Side-chain changes in a minibinder against a Pasteurellaceae sodium:proton antiporter

The starting design was a 68-residue minibinder of two helices, set against a sodium:proton antiporter from Pasteurellaceae, or possibly one domain of it.

Target sequence: MLIKKISAALQLVVQFFWLMVKSGFATLFLIIKLQLKRKQSLRDRYVSFEIPNSSETGLAVLGCLISLTPGTTLLNIDTIRRKMLLHILDSDQTDEVIQEIRQKFIPHIVILFGNT

Starting design: EPEFEAGDQLFQDMIDELEKAKDILVSLLKKSGASKSLTSFIEFAFNYKLFPLKFGKKIYKILKKINN

This is the structural model for those sequences.
């Protein structure tokens, strides 16, 4: 069990660094695209999903990971209804974003911050 | 012309949403009694993402004036 917690913490640290790098490049490319006067036509989407079994600290870490994901921002956490509301700037990426959350973020959050 | 105005609003919308997300998550961390180190790191991560957007918005406004 301790080895799994160390592995989960390391994976979250790696995800944080990777997302910060991706976010920096995404912002740079947006500035370049707007400077070249390209029009951006994106269909945004609001998506909710069920909160994992996790402490409030784990939910905050998860929310930060989601908001660092390029094109995705946390809008609300409802701990009573156990739902998170997300804003996805490119609706074509919705499935990829949700799969990343379910596969790359949530398992490690549950290991580190889950009580069951 | 509308593309310049739309670009300015795009930066502001992104900034507003990230500021709101930061407030929600930092409040949740403080309420849950999370360590000061974790809370400071989360604030740093949001500020890291926010500063280039705010700088980009300023640059976009300058370019808009030059194109006039």
């Amino acid at each position: 069990m301790l080895i799994k917690k160390i592995s989960a913490a390391l994976q979250l640290v790696v995800q944080f660094f990777w997302l910060m790098v991706k976010s920096g490049f995404a912002t740079l490319f947006l500035i370049i695209k707007l400077q070249l006067k390209r029009k951006q036509s994106l269909r945004d989407r609001y998506v909710s999903f069920e909160i994992p079994n996790s402490s409030e600290t784990g939910l905050a870490v998860l929310g930060c990971l989601i908001s660092l994901t390029p094109g995705t921002t946390l809008l609300n956490i409802d701990t009573i209804r156990r739902k998170m509301l997300l804003h996805i700037l490119d609706s074509d990426q919705t499935d990829e974003v949700i799969q990343e959350i379910r596969q790359k973020f949530i398992p490690h959050i549950v290991i580190l911050f889950g009580n069951t | 012309e509308p593309e310049f105005e739309a670009g300015d609003q795009l930066f502001q919308d992104m900034i507003d949403e990230l500021e709101k997300a930061k407030d929600i998550l930092v409040s949740l961390l403080k309420k849950s009694g999370a360590s000061k180190s974790l809370t400071s790191f989360i604030e740093f991560a949001f500020n890291y993402k926010l500063f280039p957007l705010k700088f980009g918005k300023k640059i976009y406004k300058i370019l808009k004036k030059i194109n006039n």

All structures and binding effects described here were computed, and none was measured.

On the binder's first helix, Leu10, Phe11 and Met14 covered a hydrophobic patch at target Leu30, Ile31 and Leu34, while Leu25, Leu28 and Leu29 gathered around target Ala60. On the second, Phe46 rested on target Cys64 and Ser67, and Tyr48 on target Met20. Each mutant of the binder was compared with its parent, the best design up to that point.

1. Given leucine in place of Ala34, binding was expected to diminish. This loop alanine had grazed target Thr57, whereas leucine found no steady partner, and binder Ser32 lost its hydrogen bond to that threonine. A bulky side chain may have suited the loop poorly. Alanine stayed.

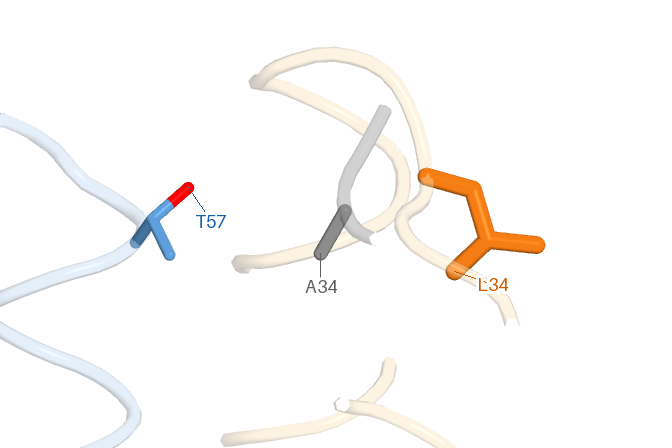
Leucine (orange) in place of Ala34 (gray), with target Thr57 (blue). Each close-up shows one of several predicted models, with close polar atoms joined by dashes; some don't hold up in repeat predictions, and the text doesn't count them.

2. Lysine in place of Ser40 rendered the modelled binder no more or less sticky toward the target. Neither residue made steady target contact from this spot on the second helix, so the added charge had no evident partner. The parent was kept.

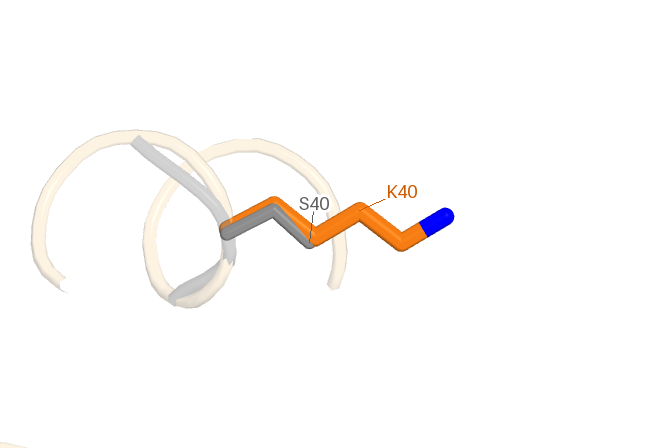
Lysine in place of Ser40, with no target residue near enough to draw.

3. Tyrosine in place of Phe4, with phenylalanine in place of Leu29, was predicted to be affinity-reducing. On the first helix, Tyr4 newly reached target Asp44 and His87. Phe29 kept target Ala60 but traded target Thr57 for Val61 and Cys64, while binder Leu38 lost target Val61. The ring may have crowded its neighbors, though neither change was tested alone. Both were dropped.

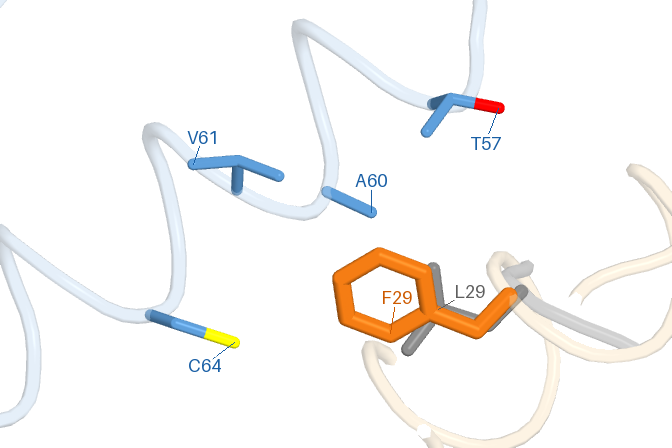
Phenylalanine in place of Leu29, with target Thr57, Ala60, Val61 and Cys64.

4. The modelled complex suggested that isoleucine in place of Val26 did not change binding. This first-helix position had no lasting target contact before or after gaining a carbon, and the parent stood.

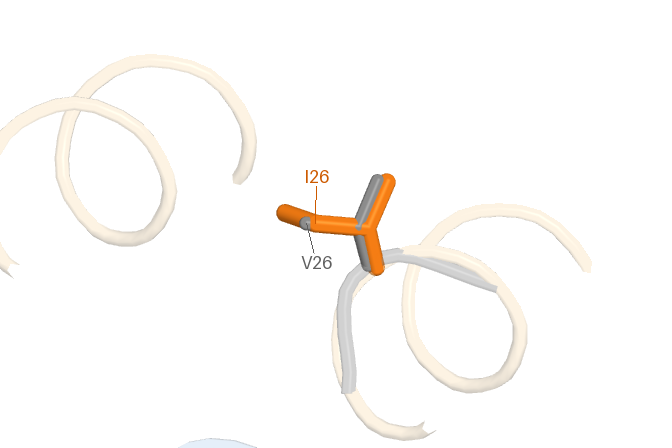
Isoleucine in place of Val26, with no target residue in drawing range.

5. With arginine in place of Glu3 and valine in place of Leu18, expected binding was essentially unaltered. Position 3 had no steady partner with either charge. Leu18 had only brushed target Ser67 and Thr73, and valine still brushed the latter, so there was probably little packing to lose. Neither change was kept.

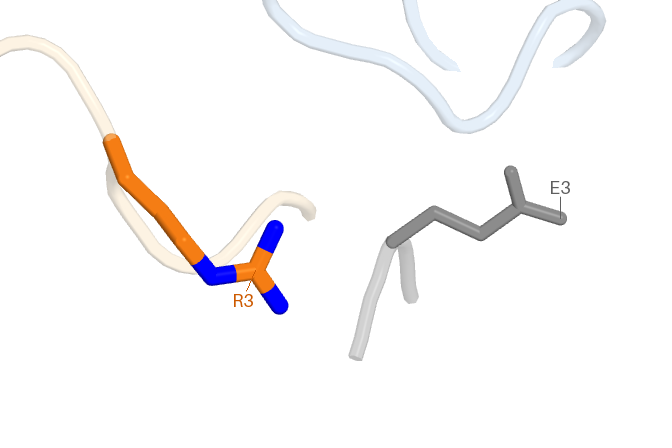
Arginine in place of Glu3, with the old binder overlaid on the new pose and no target residue close enough to show.

6. Tyrosine in place of Phe46 made the binder less sticky in the prediction. The ring still lay against target Cys64 and Ser67, and gained hydrogen bonds to that serine and the backbone of target Gly63, but binder Ala45 lost target Leu68. The new bonds may not have repaid the cost of fitting in a hydroxyl and stripping its water. Phenylalanine remained.

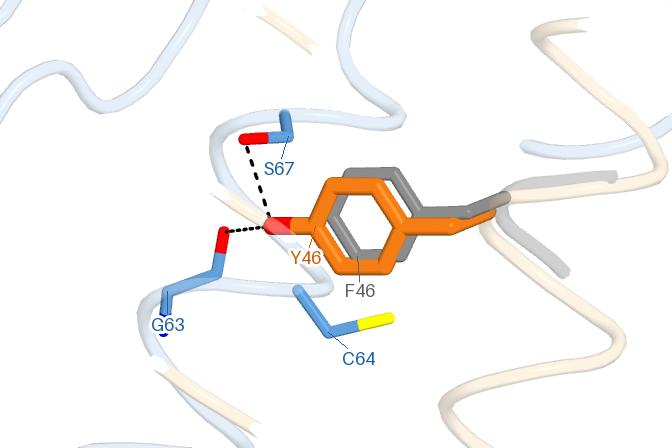
Tyrosine in place of Phe46, with target Gly63, Cys64 and Ser67.

7. Phenylalanine in place of Leu29, together with valine in place of Phe46, was computed to be strongly affinity-reducing. The original pair had covered target Thr57, Ala60, Cys64 and Ser67 along one helix. The mutant could not be placed reliably on the target, so no new contacts could explain the drop. It was discarded.

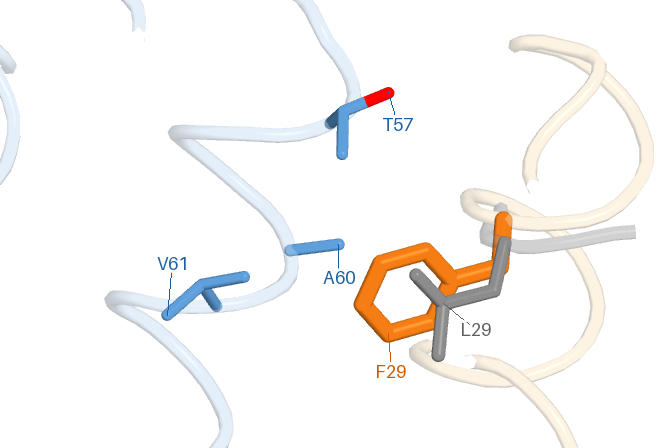
Phenylalanine in place of Leu29, with target Thr57, Ala60 and Val61.

8. Modelling suggested that glutamate in place of Ala21 loosened binding. From the first helix, alanine had lightly touched target Ser67, Thr73 and Leu74. Glutamate packed against the last two and hydrogen-bonded to the serine and the leucine's backbone. However, binder Glu17 lost its packing against target Leu75 and His87, and binder Leu25 lost target Leu74. A partly buried negative charge one turn from Glu17 may have cost more than the bonds returned. The parent was retained.

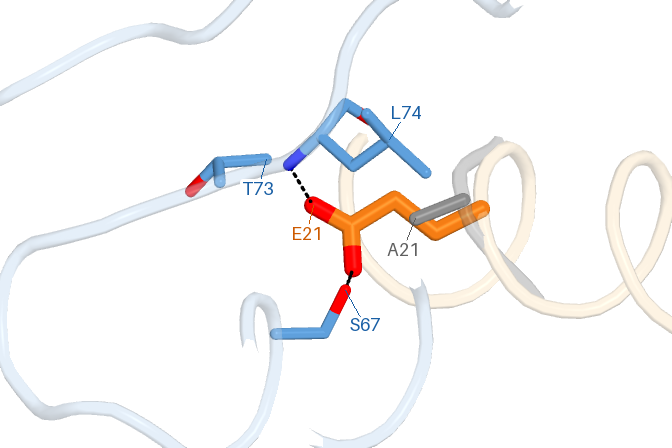
Glutamate in place of Ala21, with target Ser67, Thr73 and Leu74.

9. Given lysine in place of Glu3 and glycine in place of Ala34, predicted binding stayed about level. Neither new residue held a target contact. Alanine's light touch on target Thr57 disappeared, as did binder Ser32's hydrogen bond to it, suggesting that this bond was dispensable. The parent carried on.

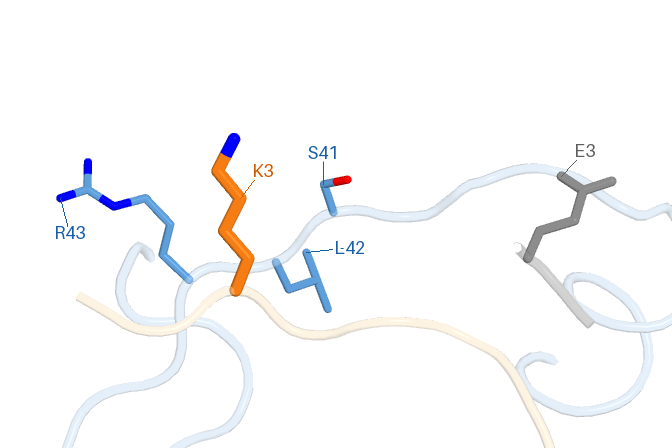
Lysine in place of Glu3, with the old binder overlaid on the new pose, beside target Ser41, Leu42 and Arg43.

10. Histidine in place of Tyr48 and tryptophan in place of Lys64 rendered the modelled binder stickier. Like tyrosine, histidine lay against target Met20 and hydrogen-bonded to its backbone, while position 64, late in the second helix, had no steady contact either way. Binder Phe11 gained target Leu30, and binder Leu53 lost target Thr27. These contacts neither explained the gain nor singled out one change. Both entered the new parent.

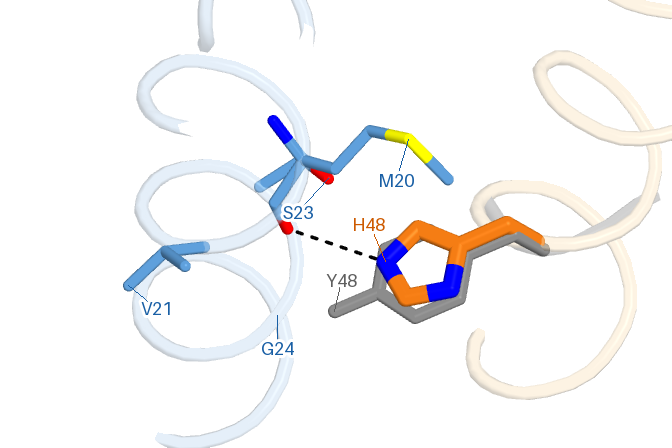
Histidine in place of Tyr48, with target Met20, Val21, Ser23 and Gly24.

11. Valine in place of His48, with leucine in place of Ile59, was predicted to be affinity-neutral. Valine kept the packing against target Met20, but its nonpolar side chain could not make the hydrogen bond. Leu59 just reached target Ile31, where isoleucine had made no steady contact. Neither was adopted.

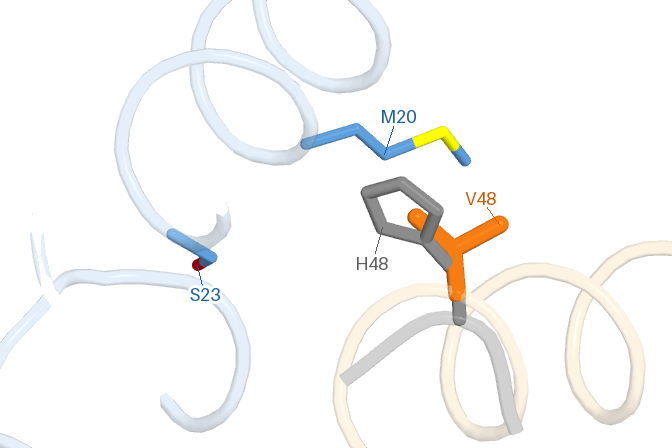
Valine in place of His48, with target Met20 and Ser23.

12. The modelled complex suggested that valine in place of His48, on its own, left binding much the same. Again the packing against target Met20 survived without the backbone bond, which therefore seemed to contribute little. Histidine stayed.

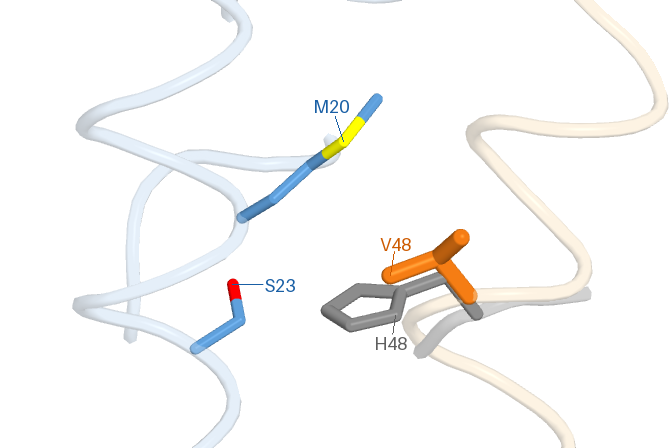
Valine in place of His48, beside target Met20 and Ser23.

13. Given valine in place of Leu25, binding was expected to improve. Leucine had touched target Ala60, Gly63, Cys64 and Leu74, and valine kept only the first two. Yet binder Glu17 gained packing and a hydrogen bond with target Thr73, and binder Ser32 gained packing against target Thr57. The shorter side chain may have let the first helix settle closer. This mutant became the parent.

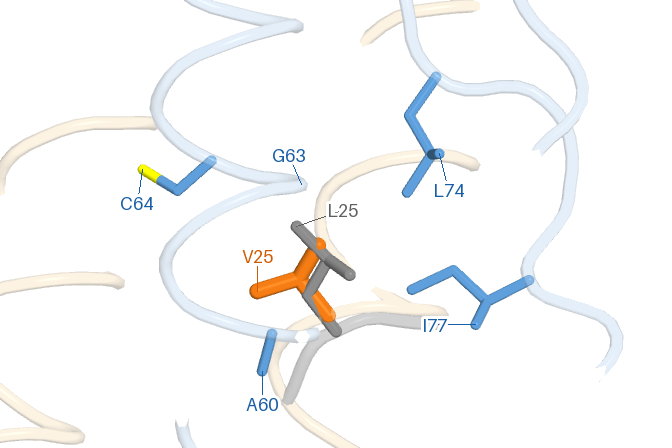
Valine in place of Leu25, with target Ala60, Gly63, Cys64, Leu74 and Ile77.

14. Arginine in place of Ala34 left the binder less sticky in the model. Like alanine, it only skimmed target Thr57, but binder Ser32 lost both its packing against target Glu56 and Thr57 and its hydrogen bond. As with leucine here, bulk may have disturbed the turn between the helices. The change was dropped.

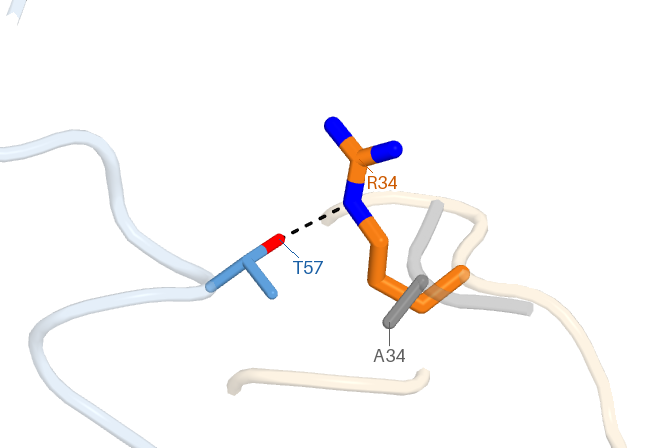
Arginine in place of Ala34, with target Thr57.

15. Glutamine in place of Pro52 was computed to be affinity-enhancing. Proline had scarcely met target Thr27. Glutamine packed against target Ser23 and hydrogen-bonded to it and to the backbone of target Met20 and Gly24, while binder His48 gave up its own backbone bond. The amide probably suited the backbone left accessible by these small serine and glycine residues, and removing proline may also have steadied the second helix. The change was carried forward.

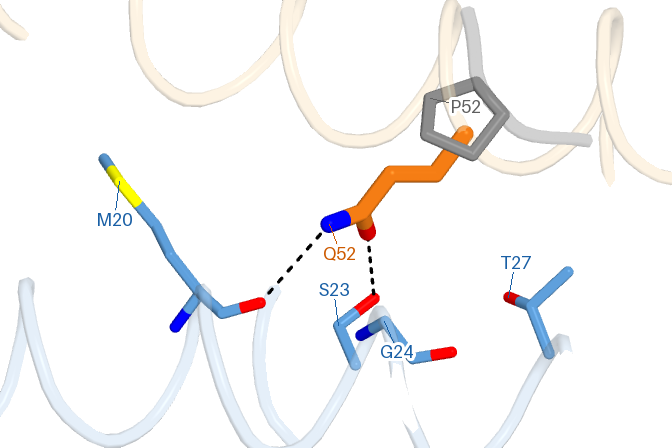
Glutamine in place of Pro52, with target Met20, Ser23, Gly24 and Thr27.

16. Modelling suggested that tyrosine in place of His48, with tryptophan in place of Tyr60, made little difference to binding. Position 48 stayed against target Met20. Trp60 kept target Leu34 and added target Ile31, but its backbone no longer bonded to target Gln35. Binder Phe11 lost that same isoleucine, so contacts seemed mostly to have been redistributed. The parent stood.

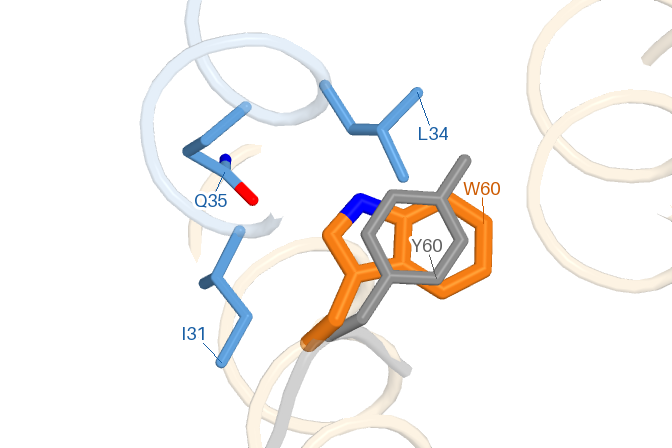
Tryptophan in place of Tyr60, with target Ile31, Leu34 and Gln35.

17. With leucine in place of Phe46 and valine in place of His48, expected binding was about the same. Leucine held target Cys64 and exchanged target Ser67 for Leu68, while valine stayed on target Met20. An aromatic ring thus appeared unnecessary at position 46 when a sizeable nonpolar group remained. Neither change was taken up.

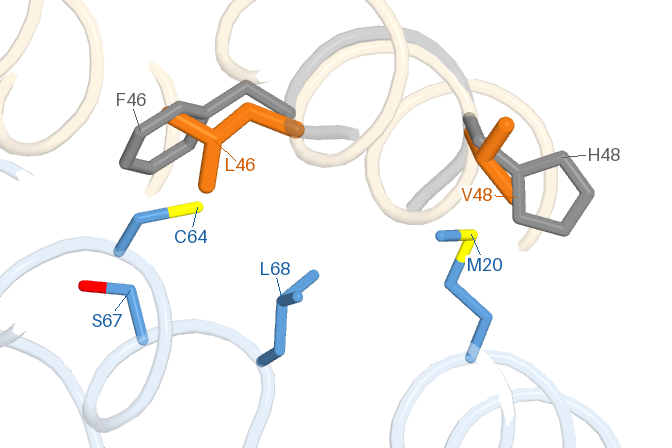
Leucine in place of Phe46 and valine in place of His48, with target Met20, Cys64, Ser67 and Leu68.

18. Glutamine in place of Ala21 and asparagine in place of Leu63 made the modelled binder neither more nor less sticky. Alanine had rested on target Leu74. Glutamine added packing against target Ser67 and Thr73 and made the same hydrogen bonds as glutamate had, but binder Glu17 lost target Thr73 and Leu75. Position 63 stayed against target Gln35. A neutral amide may have been easier to accommodate than a charge, though the second change and different parent blurred that comparison. The parent was kept.

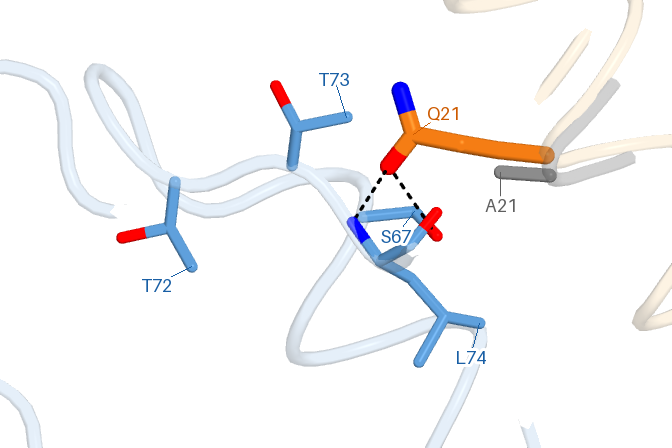
Glutamine in place of Ala21, with target Ser67, Thr72, Thr73 and Leu74.

The best design was mutant 15, which carried Val25, His48, Gln52 and Trp64. It was predicted to bind far better than the start, and its interface was modelled with confidence.

Final design: EPEFEAGDQLFQDMIDELEKAKDIVVSLLKKSGASKSLTSFIEFAFNHKLFQLKFGKKIYKILWKINN

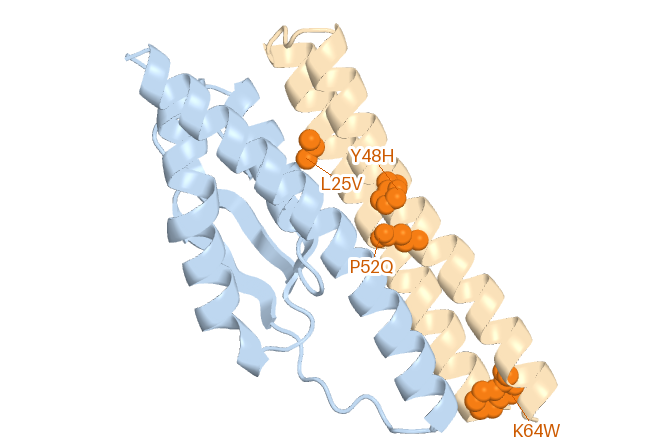
The whole final complex, with the target pale blue, the binder pale orange and side chains that differ from the start as orange spheres.

The predictions favored a largely hydrophobic interface. Binder Leu10, Phe11, Met14, Ile59 and Tyr60 covered target Leu30, Ile31 and Leu34. Binder Val25, Leu28, Leu29, Leu38, Ile42 and Phe46 lined the target helix from Glu56 to Ser67, and binder Phe41 and Phe44 met target Phe16 and Met20. Hydrogen bonds tied binder Glu17 to target Thr73 and His87, and binder Lys49 to the backbone of target Ser67.

Among the binder positions varied, the predictions favored a compact hydrophobic residue at 25, glutamine at 52, a small residue at 34, and phenylalanine or leucine at 46. His48 and Trp64 helped as a pair, although position 48 also accepted valine. They disfavored glutamate at 21, bulk at 34, tyrosine at 46 and both combinations containing phenylalanine at 29. Extra hydrogen bonds accompanied better predicted binding at position 52, but not at 21 or 46, so a new bond had to be weighed against what it might disturb.